Fitting a nanobody to an aromatic patch

A tryptophan sits in a loop of the large polyvalent protein-associated domain-containing protein from Pseudoflavonifractor sp. An184, offering a broad ring to lean on and groups that can form hydrogen bonds. With a second tryptophan, a phenylalanine and a tyrosine, it gives this target site a strongly aromatic character. The binder is a nanobody of 118 residues.

Target sequence: MEIEQWTLTFRYQMLDRLRTDCNYYLGYGRRCSRYLWAGDVAEQIAYMRAIWDSFSQDQKPEWLSMLQIDDYEARMMGMDQTTEQRGNEHDLQTGR

Starting nanobody: EVQLVESGGGLVQPGGSLRLSCAASDYIFRISVMGWYRQAPGKGREFVAAIDTSGGTDYADSVKGRFTISRDNSKNTVYLQMNSLRAEDTAVYYCAALSVSRGPKTYWGQGTQVTVSS

Modelled complex:
Amino acid sequence: MEIEQWTLTFRYQMLDRLRTDCNYYLGYGRRCSRYLWAGDVAEQIAYMRAIWDSFSQDQKPEWLSMLQIDDYEARMMGMDQTTEQRGNEHDLQTGR
Amino acid sequence: EVQLVESGGGLVQPGGSLRLSCAASDYIFRISVMGWYRQAPGKGREFVAAIDTSGGTDYADSVKGRFTISRDNSKNTVYLQMNSLRAEDTAVYYCAALSVSRGPKTYWGQGTQVTVSS
């Protein structure tokens, strides 16, 4: 893929930016996707995976694993209810 | 589907300048890393420059300091300013957009010829 032709510095910087935006989204950003570099949760995670996969095994960043990317995906897709009130309570009311 | 249209190529003397443009169809531009690649006769396609959605840039060593990539999000257009051109810069230049939705996919323009003749 063409990402592999980018310099290592560019790829590490972009991956760190993507991760930092995910952390903000989950914390002080209050799940507002406007703060994500890619503007959308699915796109954000897809970029992180694509850049991570572009590194050879000996060049994978020590500060980010694919398991951590999977964890970001799970938490950002709205399955983490511990930090926010259940915003979908209206759906349950209309179903009843 | 994404369409990328390059323009601005031509014939130029060594040491001269050209500005390439790449207009993208709508939405994919906003979420893509945009880039320029080139292919000289008898060689593989090689990376020239990339720009992310926030303006971060990357350059191949062979063009760093001479070429500048930029983007205008209001026009869905990416530019490559090429200065101090050399004969070795002669190639077909391709605009590329990397989309990662549902897997990585690179969209390519048709290419624009740049010829630097001494």
């Amino acid at each position: 893929m063409e990402i592999e032709q980018w310099t290592l510095t560019f790829r590490y910087q972009m991956l760190d930016r993507l991760r930092t935006d995910c952390n903000y989204y989950l914390g002080y950003g209050r799940r507002c996707s406007r703060y994500l570099w890619a503007g959308d949760v699915a796109e954000q995670i897809a970029y992180m995976r694509a850049i991570w996969d572009s590194f050879s095994q000996d060049q994978k960043p020590e500060w980010l694993s694919m398991l951590q990317i999977d964890d970001y995906e799970a938490r950002m897709m709205g399955m983490d209810q511990t930090t926010e009130q259940r915003g979908n309570e209206h759906d349950l009311q209309t179903g009843r | 589907e994404v369409q990328l249209v390059e323009s601005g190529g031509g014939l130029v003397q060594p040491g001269g300048s050209l500005r390439l443009s790449c207009a993208a169809s709508d939405y994919i531009f906003r979420i893509s890393v945009m880039g320029w690649y080139r292919q000289a006769p008898g060689k593989g396609r090689e990376f020239v420059a990339a720009i992310d959605t926030s303006g971060g840039t990357d350059y191949a060593d062979s063009v760093k300091g001479r070429f500048t990539i930029s983007r205008d999000n209001s026009k869905n257009t990416v530019y490559l300013q090429m200065n101090s051109l050399r004969a070795e810069d002669t190639a077909v230049y391709y605009c590329a957009a990397l989309s990662v939705s549902r897997g990585p996919k690179t969209y390519w323009g048709q290419g624009t010829q740049v010829t630097v003749s001494s």

Every effect here comes from comparing predicted interfaces, so structures and outcomes alike are computed, not measured. Residues are numbered sequentially along each chain, without an antibody numbering scheme.

In the starting model, that loop tryptophan, the target's Trp37, meets the nanobody's CDR1 and CDR2 loops. CDR2 also reaches the target's Thr7 and Phe10, while CDR3 and the framework cover its N-terminal stretch. Each variant carries mutations in the nanobody and is compared with the parent sequence, meaning the best design so far.

Q: True or false: p.Thr57Ile would boost the binder's predicted affinity for the target.

A: True, predicted affinity goes up, and Ile57 joins the parent sequence. This CDR2 position only grazes the target's Phe10, whether it holds threonine or isoleucine. Elsewhere, the binder's framework Tyr37 gains a hydrogen bond to the target's Trp6, so the benefit may come indirectly, from a small shift in how the nanobody sits.

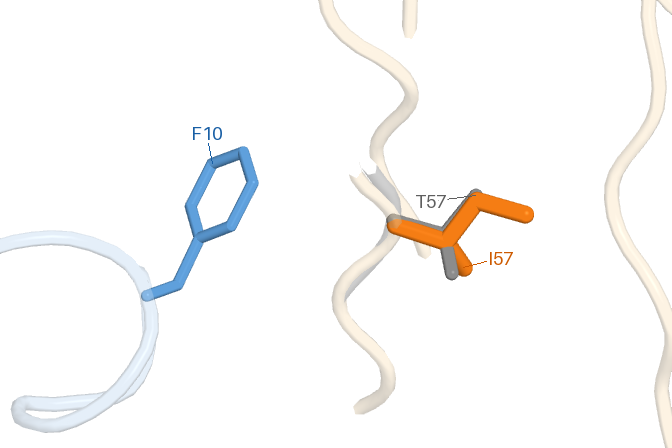
The p.Thr57Ile mutation beside the target's Phe10, with the old side chain gray, the new one orange and the target's residues blue. Each close-up shows one of several predicted models, with close polar atoms joined by dashes; only those that persist from model to model count as bonds in the text.

Q: What is the predicted binding consequence of p.Thr106Ile?

A: Decline, and a steep one. Thr106, in CDR3, rests against the target's Glu2 and hydrogen bonds to it. Isoleucine keeps the branched shape but has no hydroxyl, which may be the problem. The variant cannot be placed reliably on the target, so its new contacts are unknown.

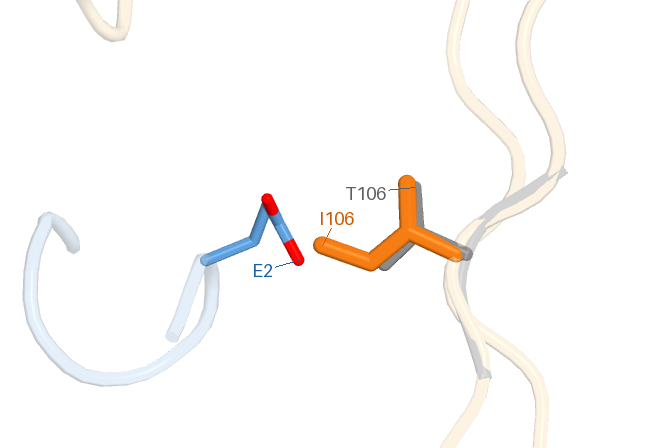
The p.Thr106Ile mutation overlaid on the parent's pose, near the target's Glu2.

Q: Would p.Thr106Arg be expected to bind better or worse than the parent sequence?

A: Far worse, by prediction. Arginine could in principle replace threonine's hydrogen bond to the target's Glu2 with a salt bridge, yet no dependable complex emerges. A complementary charge is apparently not enough here.

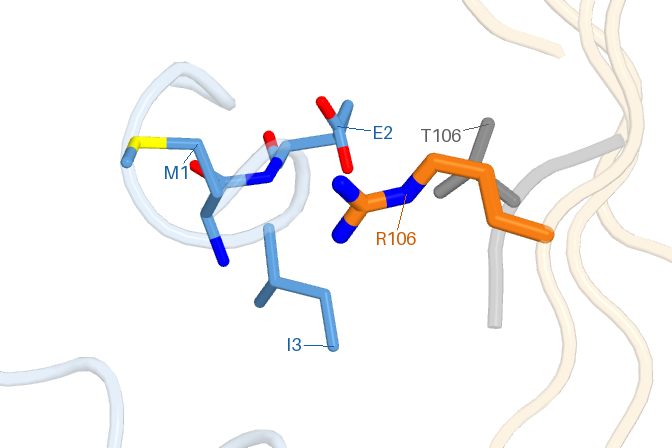
The p.Thr106Arg mutation on the parent's pose, with the target's Met1, Glu2 and Ile3.

Q: Could p.Ser99Tyr with p.Ser101Asn give the binder a tighter modelled hold?

A: No, the modelled hold is much looser. In the parent's CDR3, Ser99 brushes the target's Tyr47 and Ser101 hydrogen bonds to its Glu43. A bulky ring might crowd the loop, or asparagine might spoil that bond, but the variant's placement is uncertain and the mutations cannot be judged separately.

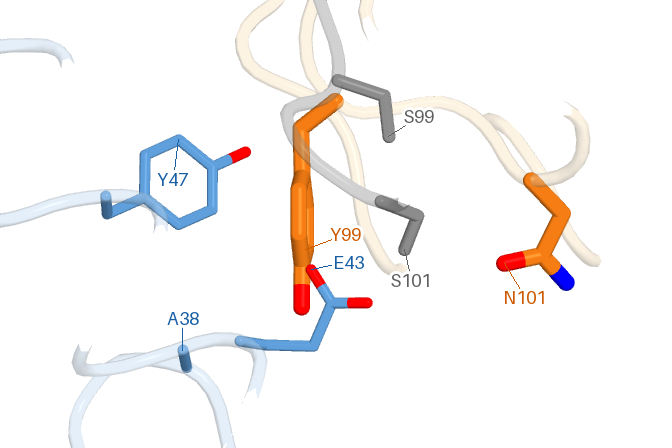
The p.Ser99Tyr and p.Ser101Asn mutations on the parent's pose, with the target's Ala38, Glu43 and Tyr47.

Q: True or false: p.Leu98His would raise predicted affinity.

A: False; predicted affinity drops sharply. Leu98 of CDR3 nestles against the target's Ile3 and Trp6. The histidine variant finds no convincing fit, plausibly because a rigid, polar ring is a poor substitute for leucine on this greasy surface.

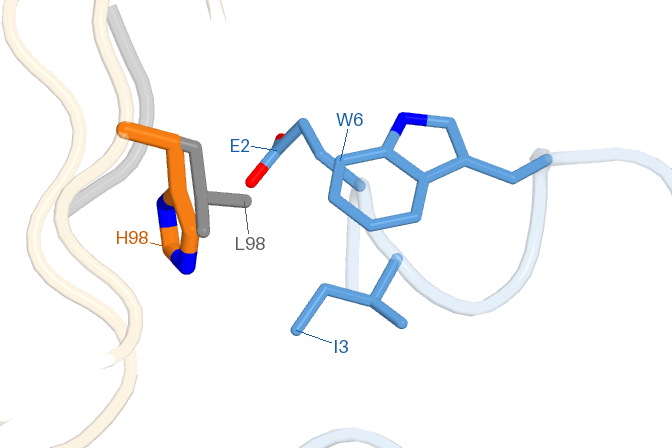
The p.Leu98His mutation on the parent's pose, with the target's Glu2, Ile3 and Trp6.

Q: What verdict describes the computed effect on binding of p.Ser54Asp with p.Ile57Ser?

A: Decline. In the parent's CDR2, Ser54 hydrogen bonds to the target's Trp37, whereas Asp54 forms a salt bridge with its Arg17. Position 57 still only skims the target's Phe10, but the bond from the binder's Tyr37 to the target's Trp6 disappears. That bond arrived with Ile57, hinting that the isoleucine supports it, although either mutation could be responsible for the decline.

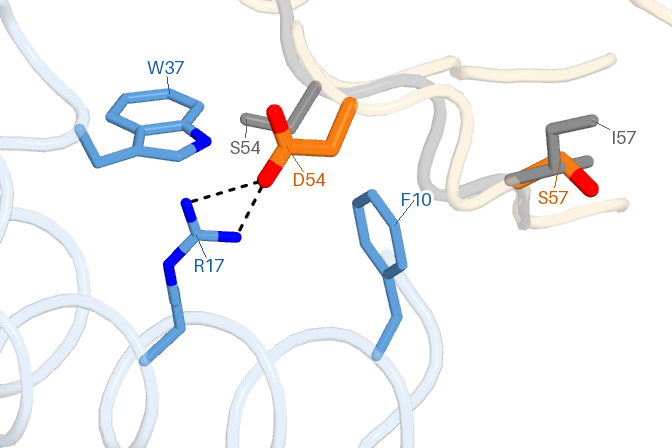
The p.Ser54Asp and p.Ile57Ser mutations with the target's Phe10, Arg17 and Trp37.

Q: Is p.Thr53Ile with p.Leu98Phe predicted to bind better or worse than the parent sequence?

A: Much worse, and the prediction settles on no clear arrangement. In the parent, Thr53 of CDR2 has only a glancing contact with the target's Trp37, while Leu98 lies against its Ile3 and Trp6. Phenylalanine may be too bulky for that spot, though the change at 53 could also contribute.

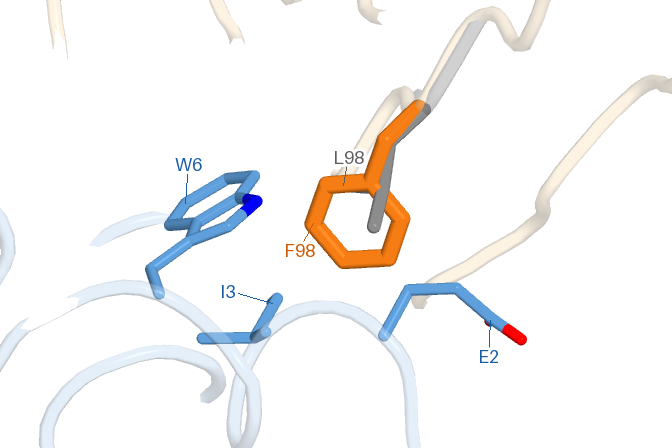
The p.Leu98Phe mutation on the parent's pose, with the target's Glu2, Ile3 and Trp6.

Q: Could p.Asp58Phe tighten the binder's predicted hold?

A: No, a far looser hold is predicted. Asp58, in CDR2, hydrogen bonds to both the backbone and the side chain of the target's Thr7, and sits against that residue and Phe10. Phenylalanine can make neither bond, which may explain why the variant has no trustworthy docking position.

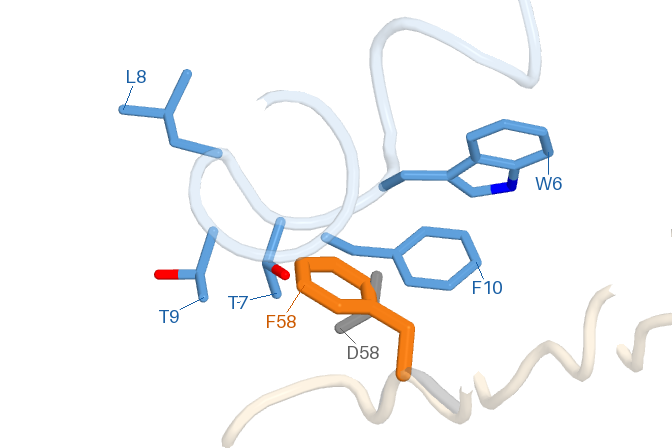
The p.Asp58Phe mutation on the parent's pose, with the target's Trp6 through Phe10.

Q: True or false: p.Thr106Gly would boost computed affinity.

A: False; computed affinity falls a long way, and the binding geometry becomes unclear. Glycine removes the side chain that touches and hydrogen bonds to the target's Glu2, and it may also loosen CDR3. Excess bulk therefore cannot be the whole explanation for the losses at this position.

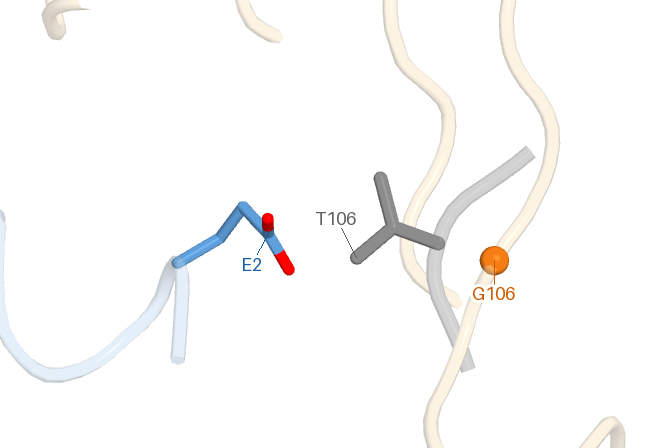
The p.Thr106Gly mutation on the parent's pose, near the target's Glu2.

Q: How does predicted binding respond to p.Asp52Thr with p.Ser54Arg?

A: Improvement, and a large one, so both CDR2 mutations enter the parent sequence. Asp52 lies against the target's Met14 and Trp37, and its replacement, Thr52, against Phe10 and Trp37. Where Ser54 offers a hydrogen bond to the target's Trp37, Arg54 stretches along that residue and bonds to the backbone of both Leu36 and Trp37.

A neutral threonine probably suits these aromatic surroundings, and arginine has the reach to donate hydrogen bonds to backbone carbonyls. The gain comes despite the nearby positive charge of the target's Arg17, and for now the credit belongs to the pair.

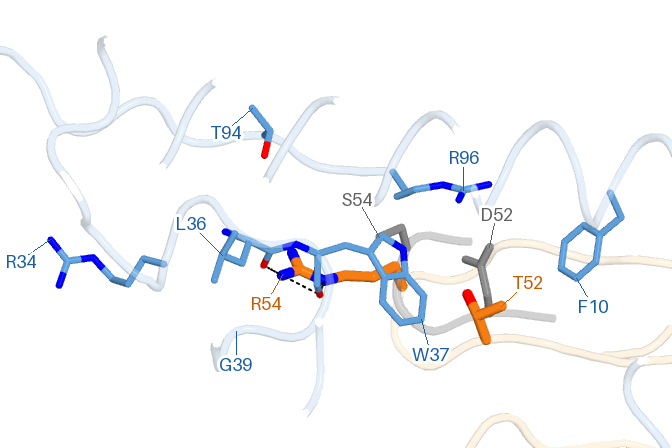
The p.Asp52Thr and p.Ser54Arg mutations with target residues including Phe10, Arg34, Leu36 and Trp37.

Q: Would p.Asp58Arg bind better or worse than this new parent in the model?

A: Far worse in the model, with no well-defined complex. Arginine is long, positive and a hydrogen bond donor, so it is unlikely to reproduce the bonds that the short aspartate accepts from the target's Thr7.

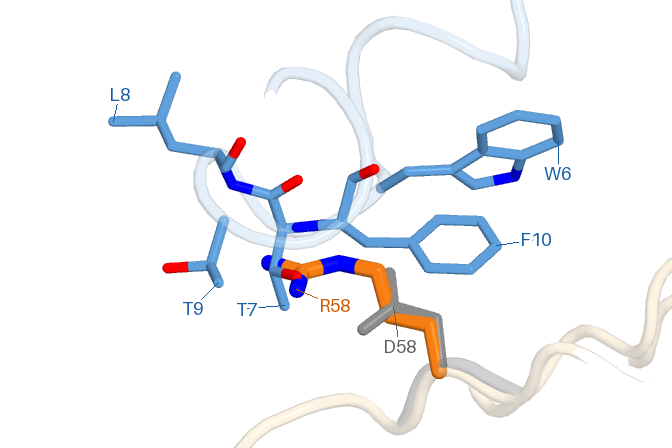
The p.Asp58Arg mutation on the parent's pose, with the target's Trp6 through Phe10.

Q: Could p.Thr106Asp give a tighter computed hold on the target?

A: No, the computed hold is much looser. Thr106 still hydrogen bonds to the target's Glu2 in this parent, and aspartate would put one negative charge beside another. Repulsion is a reasonable guess, though the variant's structure is too uncertain to show it.

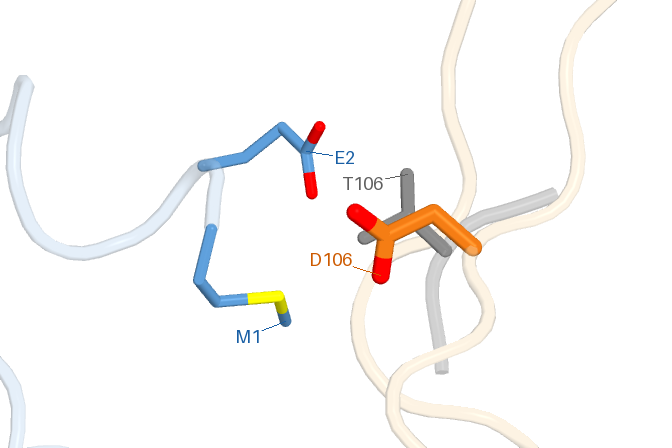
The p.Thr106Asp mutation on the parent's pose, with the target's Met1 and Glu2.

Q: True or false: p.Asp58Met would increase predicted affinity.

A: False; predicted affinity plunges, and no reliable fit is found. Methionine is flexible and could in principle mould itself to the target's Phe10, but that seems no substitute for aspartate's polar grip on the target's Thr7.

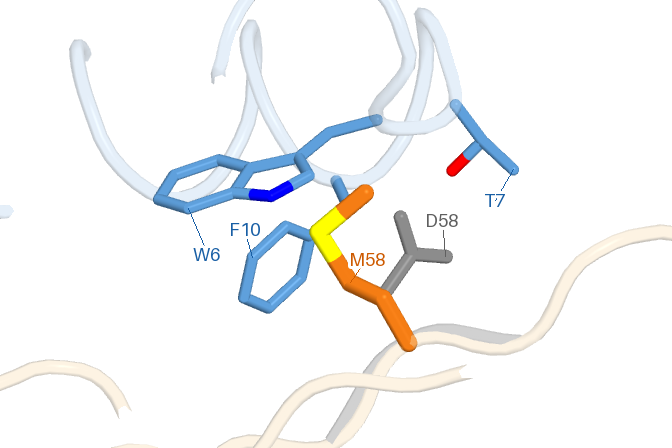
The p.Asp58Met mutation on the parent's pose, with the target's Trp6, Thr7 and Phe10.

Q: Which verdict sums up the modelled binding consequence of p.Pro104Val?

A: Improvement, and Val104 is carried forward. Pro104, in CDR3, leans on the target's Met1, whereas valine makes only faint contact with its Ala50. These contacts do not explain the gain. Removing proline's backbone constraint may let the loop settle differently.

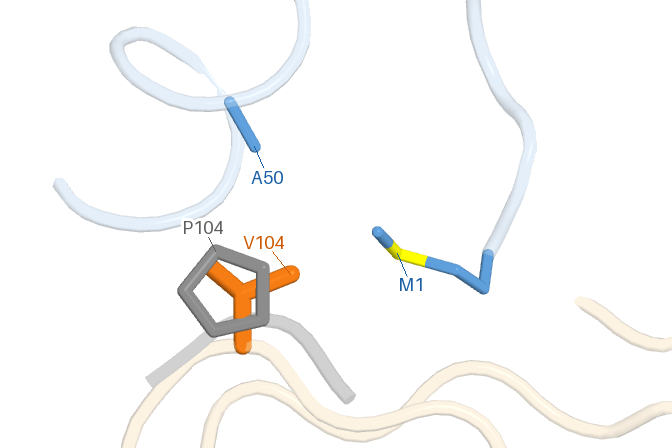
The p.Pro104Val mutation with the target's Met1 and Ala50.

Q: Should we expect p.Asp58Leu to bind better or worse than the updated parent?

A: Much worse, according to the prediction, which cannot position the variant with any certainty. Leucine branches much as aspartate does but cannot hydrogen bond to the target's Thr7 through its side chain, suggesting that shape alone is insufficient.

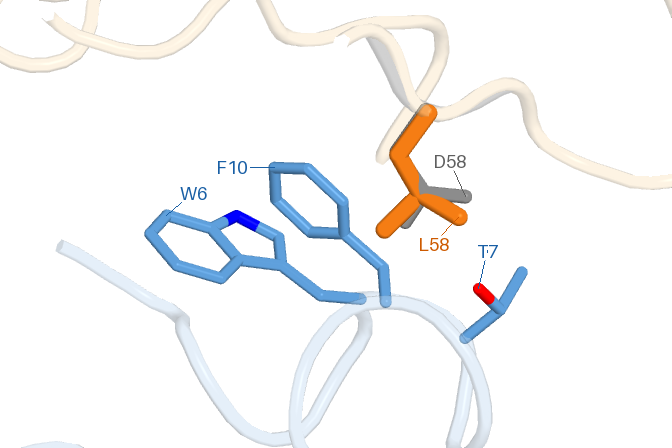
The p.Asp58Leu mutation on the parent's pose, with the target's Trp6, Thr7 and Phe10.

Q: Could p.Ile57Val with p.Asp58Asn strengthen the predicted hold?

A: No, the predicted hold is far looser, leaving no credible interface to inspect. Valine trims a side chain that scarcely meets the target's Phe10. Asparagine keeps aspartate's size but gives up the charge facing the target's Thr7. The other results at 58 make asparagine the likelier cause, but this pair does not isolate it.

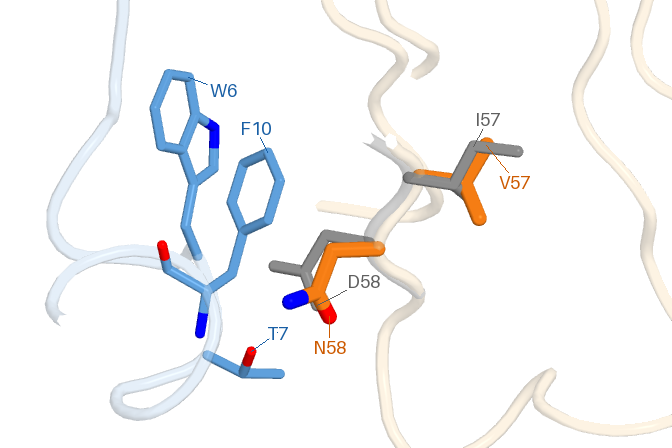
The p.Ile57Val and p.Asp58Asn mutations on the parent's pose, with the target's Trp6, Thr7 and Phe10.

Q: True or false: p.Asp58Glu would boost modelled affinity.

A: False; modelled affinity goes down steeply, and the placement is again doubtful. Glutamate keeps the charge and adds just one methylene group. The bonds to the target's Thr7 thus appear to need a carboxylate at aspartate's particular reach.

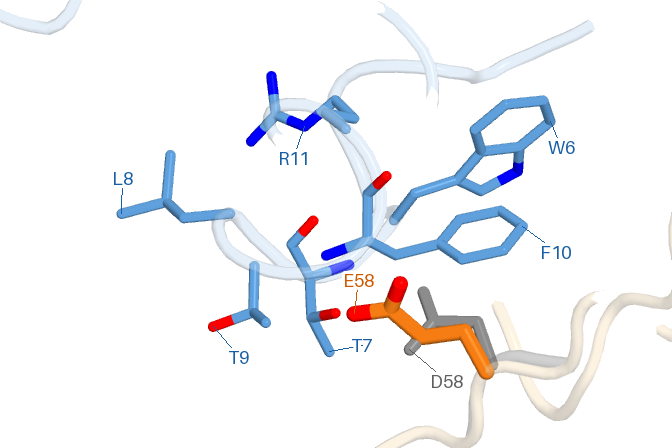
The p.Asp58Glu mutation on the parent's pose, with the target's Trp6 through Arg11.

Q: What is the predicted binding consequence of p.Ser32Trp with p.Thr106Phe?

A: None, or close to it, so the parent sequence stays. Ser32 of CDR1 sits against the target's Trp37 and Tyr47, while Trp32 merely brushes Tyr47. In this parent, Thr106 touches the target's Met1 and bonds to its backbone, while Phe106 rests on the target's Glu2 and Ile3.

Position 106 can therefore do without a hydroxyl in at least one setting. The ring's packing may compensate, or Val104 or Trp32 may change what the binder tolerates there.

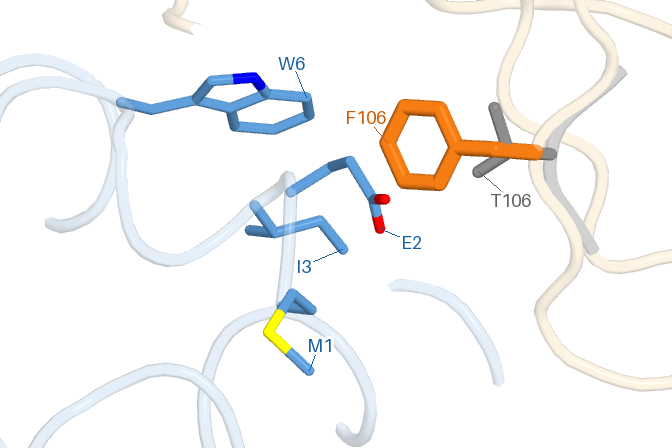
The p.Thr106Phe mutation with the target's Met1, Glu2, Ile3 and Trp6.

Q: Would p.Arg54Gly be predicted to bind better or worse than the parent sequence?

A: Worse in the prediction, so arginine stays. Glycine keeps no consistent contact with the target, giving up the backbone bonds to its Leu36 and Trp37 and the packing against that tryptophan. The binder's Val33 picks up contact with the target's Trp37, but this does not make up the loss. This single mutation suggests that Arg54 contributes in its own right, while leaving the role of Thr52 open.

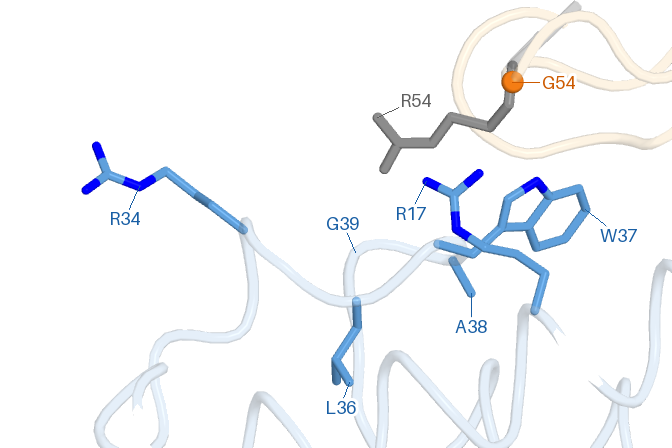
The p.Arg54Gly mutation with target residues including Arg17, Leu36 and Trp37.

The best design overall combines p.Asp52Thr, p.Ser54Arg, p.Thr57Ile and p.Pro104Val. It is predicted to bind far better than the starting nanobody, and its interface is modelled with confidence.

Final nanobody: EVQLVESGGGLVQPGGSLRLSCAASDYIFRISVMGWYRQAPGKGREFVAAITTRGGIDYADSVKGRFTISRDNSKNTVYLQMNSLRAEDTAVYYCAALSVSRGVKTYWGQGTQVTVSS

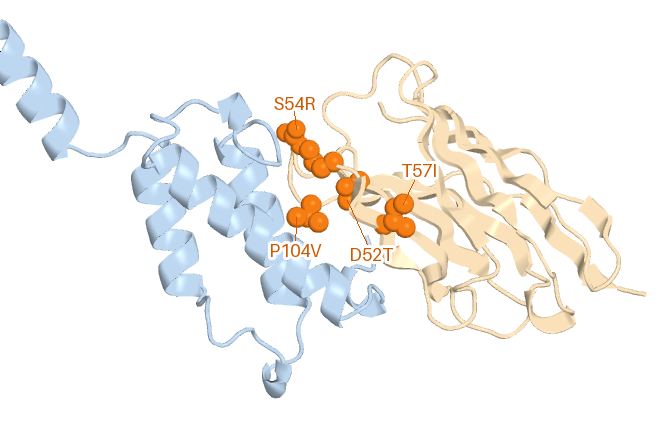
The whole final complex, with the target pale blue, the binder pale orange and the side chains that differ from the start as orange spheres.

So what does this target want from a binder? Most clearly, the predictions favor aspartate at binder position 58, bonded to the target's Thr7. Hydrophobic, positive and longer acidic replacements all fare badly, as does asparagine alongside Val57. Nearby they favor Arg54, which reaches the backbone of the target's Trp37 loop, paired with a small, neutral Thr52 against the target's Phe10, Met14 and Trp37. The binder's branched, hydrophobic Ile57 and Val104 also help, probably indirectly.

In CDR3, the predictions favor keeping an aliphatic Leu98 against the target's Ile3 and Trp6 and, on the evidence of one double mutation, small serines at 99 and 101, the latter bonded to the target's Glu43. Threonine is the safest choice at 106, where phenylalanine breaks even only as tested with Trp32. The binder's Val33, Tyr37, Phe47, Val100 and Trp108 also line the interface, though no variant tests them. The changes to avoid are rings at 98, glycine at 54, and isoleucine, glycine or a charged side chain at 106. Simple charge matching is a poor guide here: the predictions appear to reward side chains with the right reach for their hydrogen bonds and a close fit to the target's aromatic rings.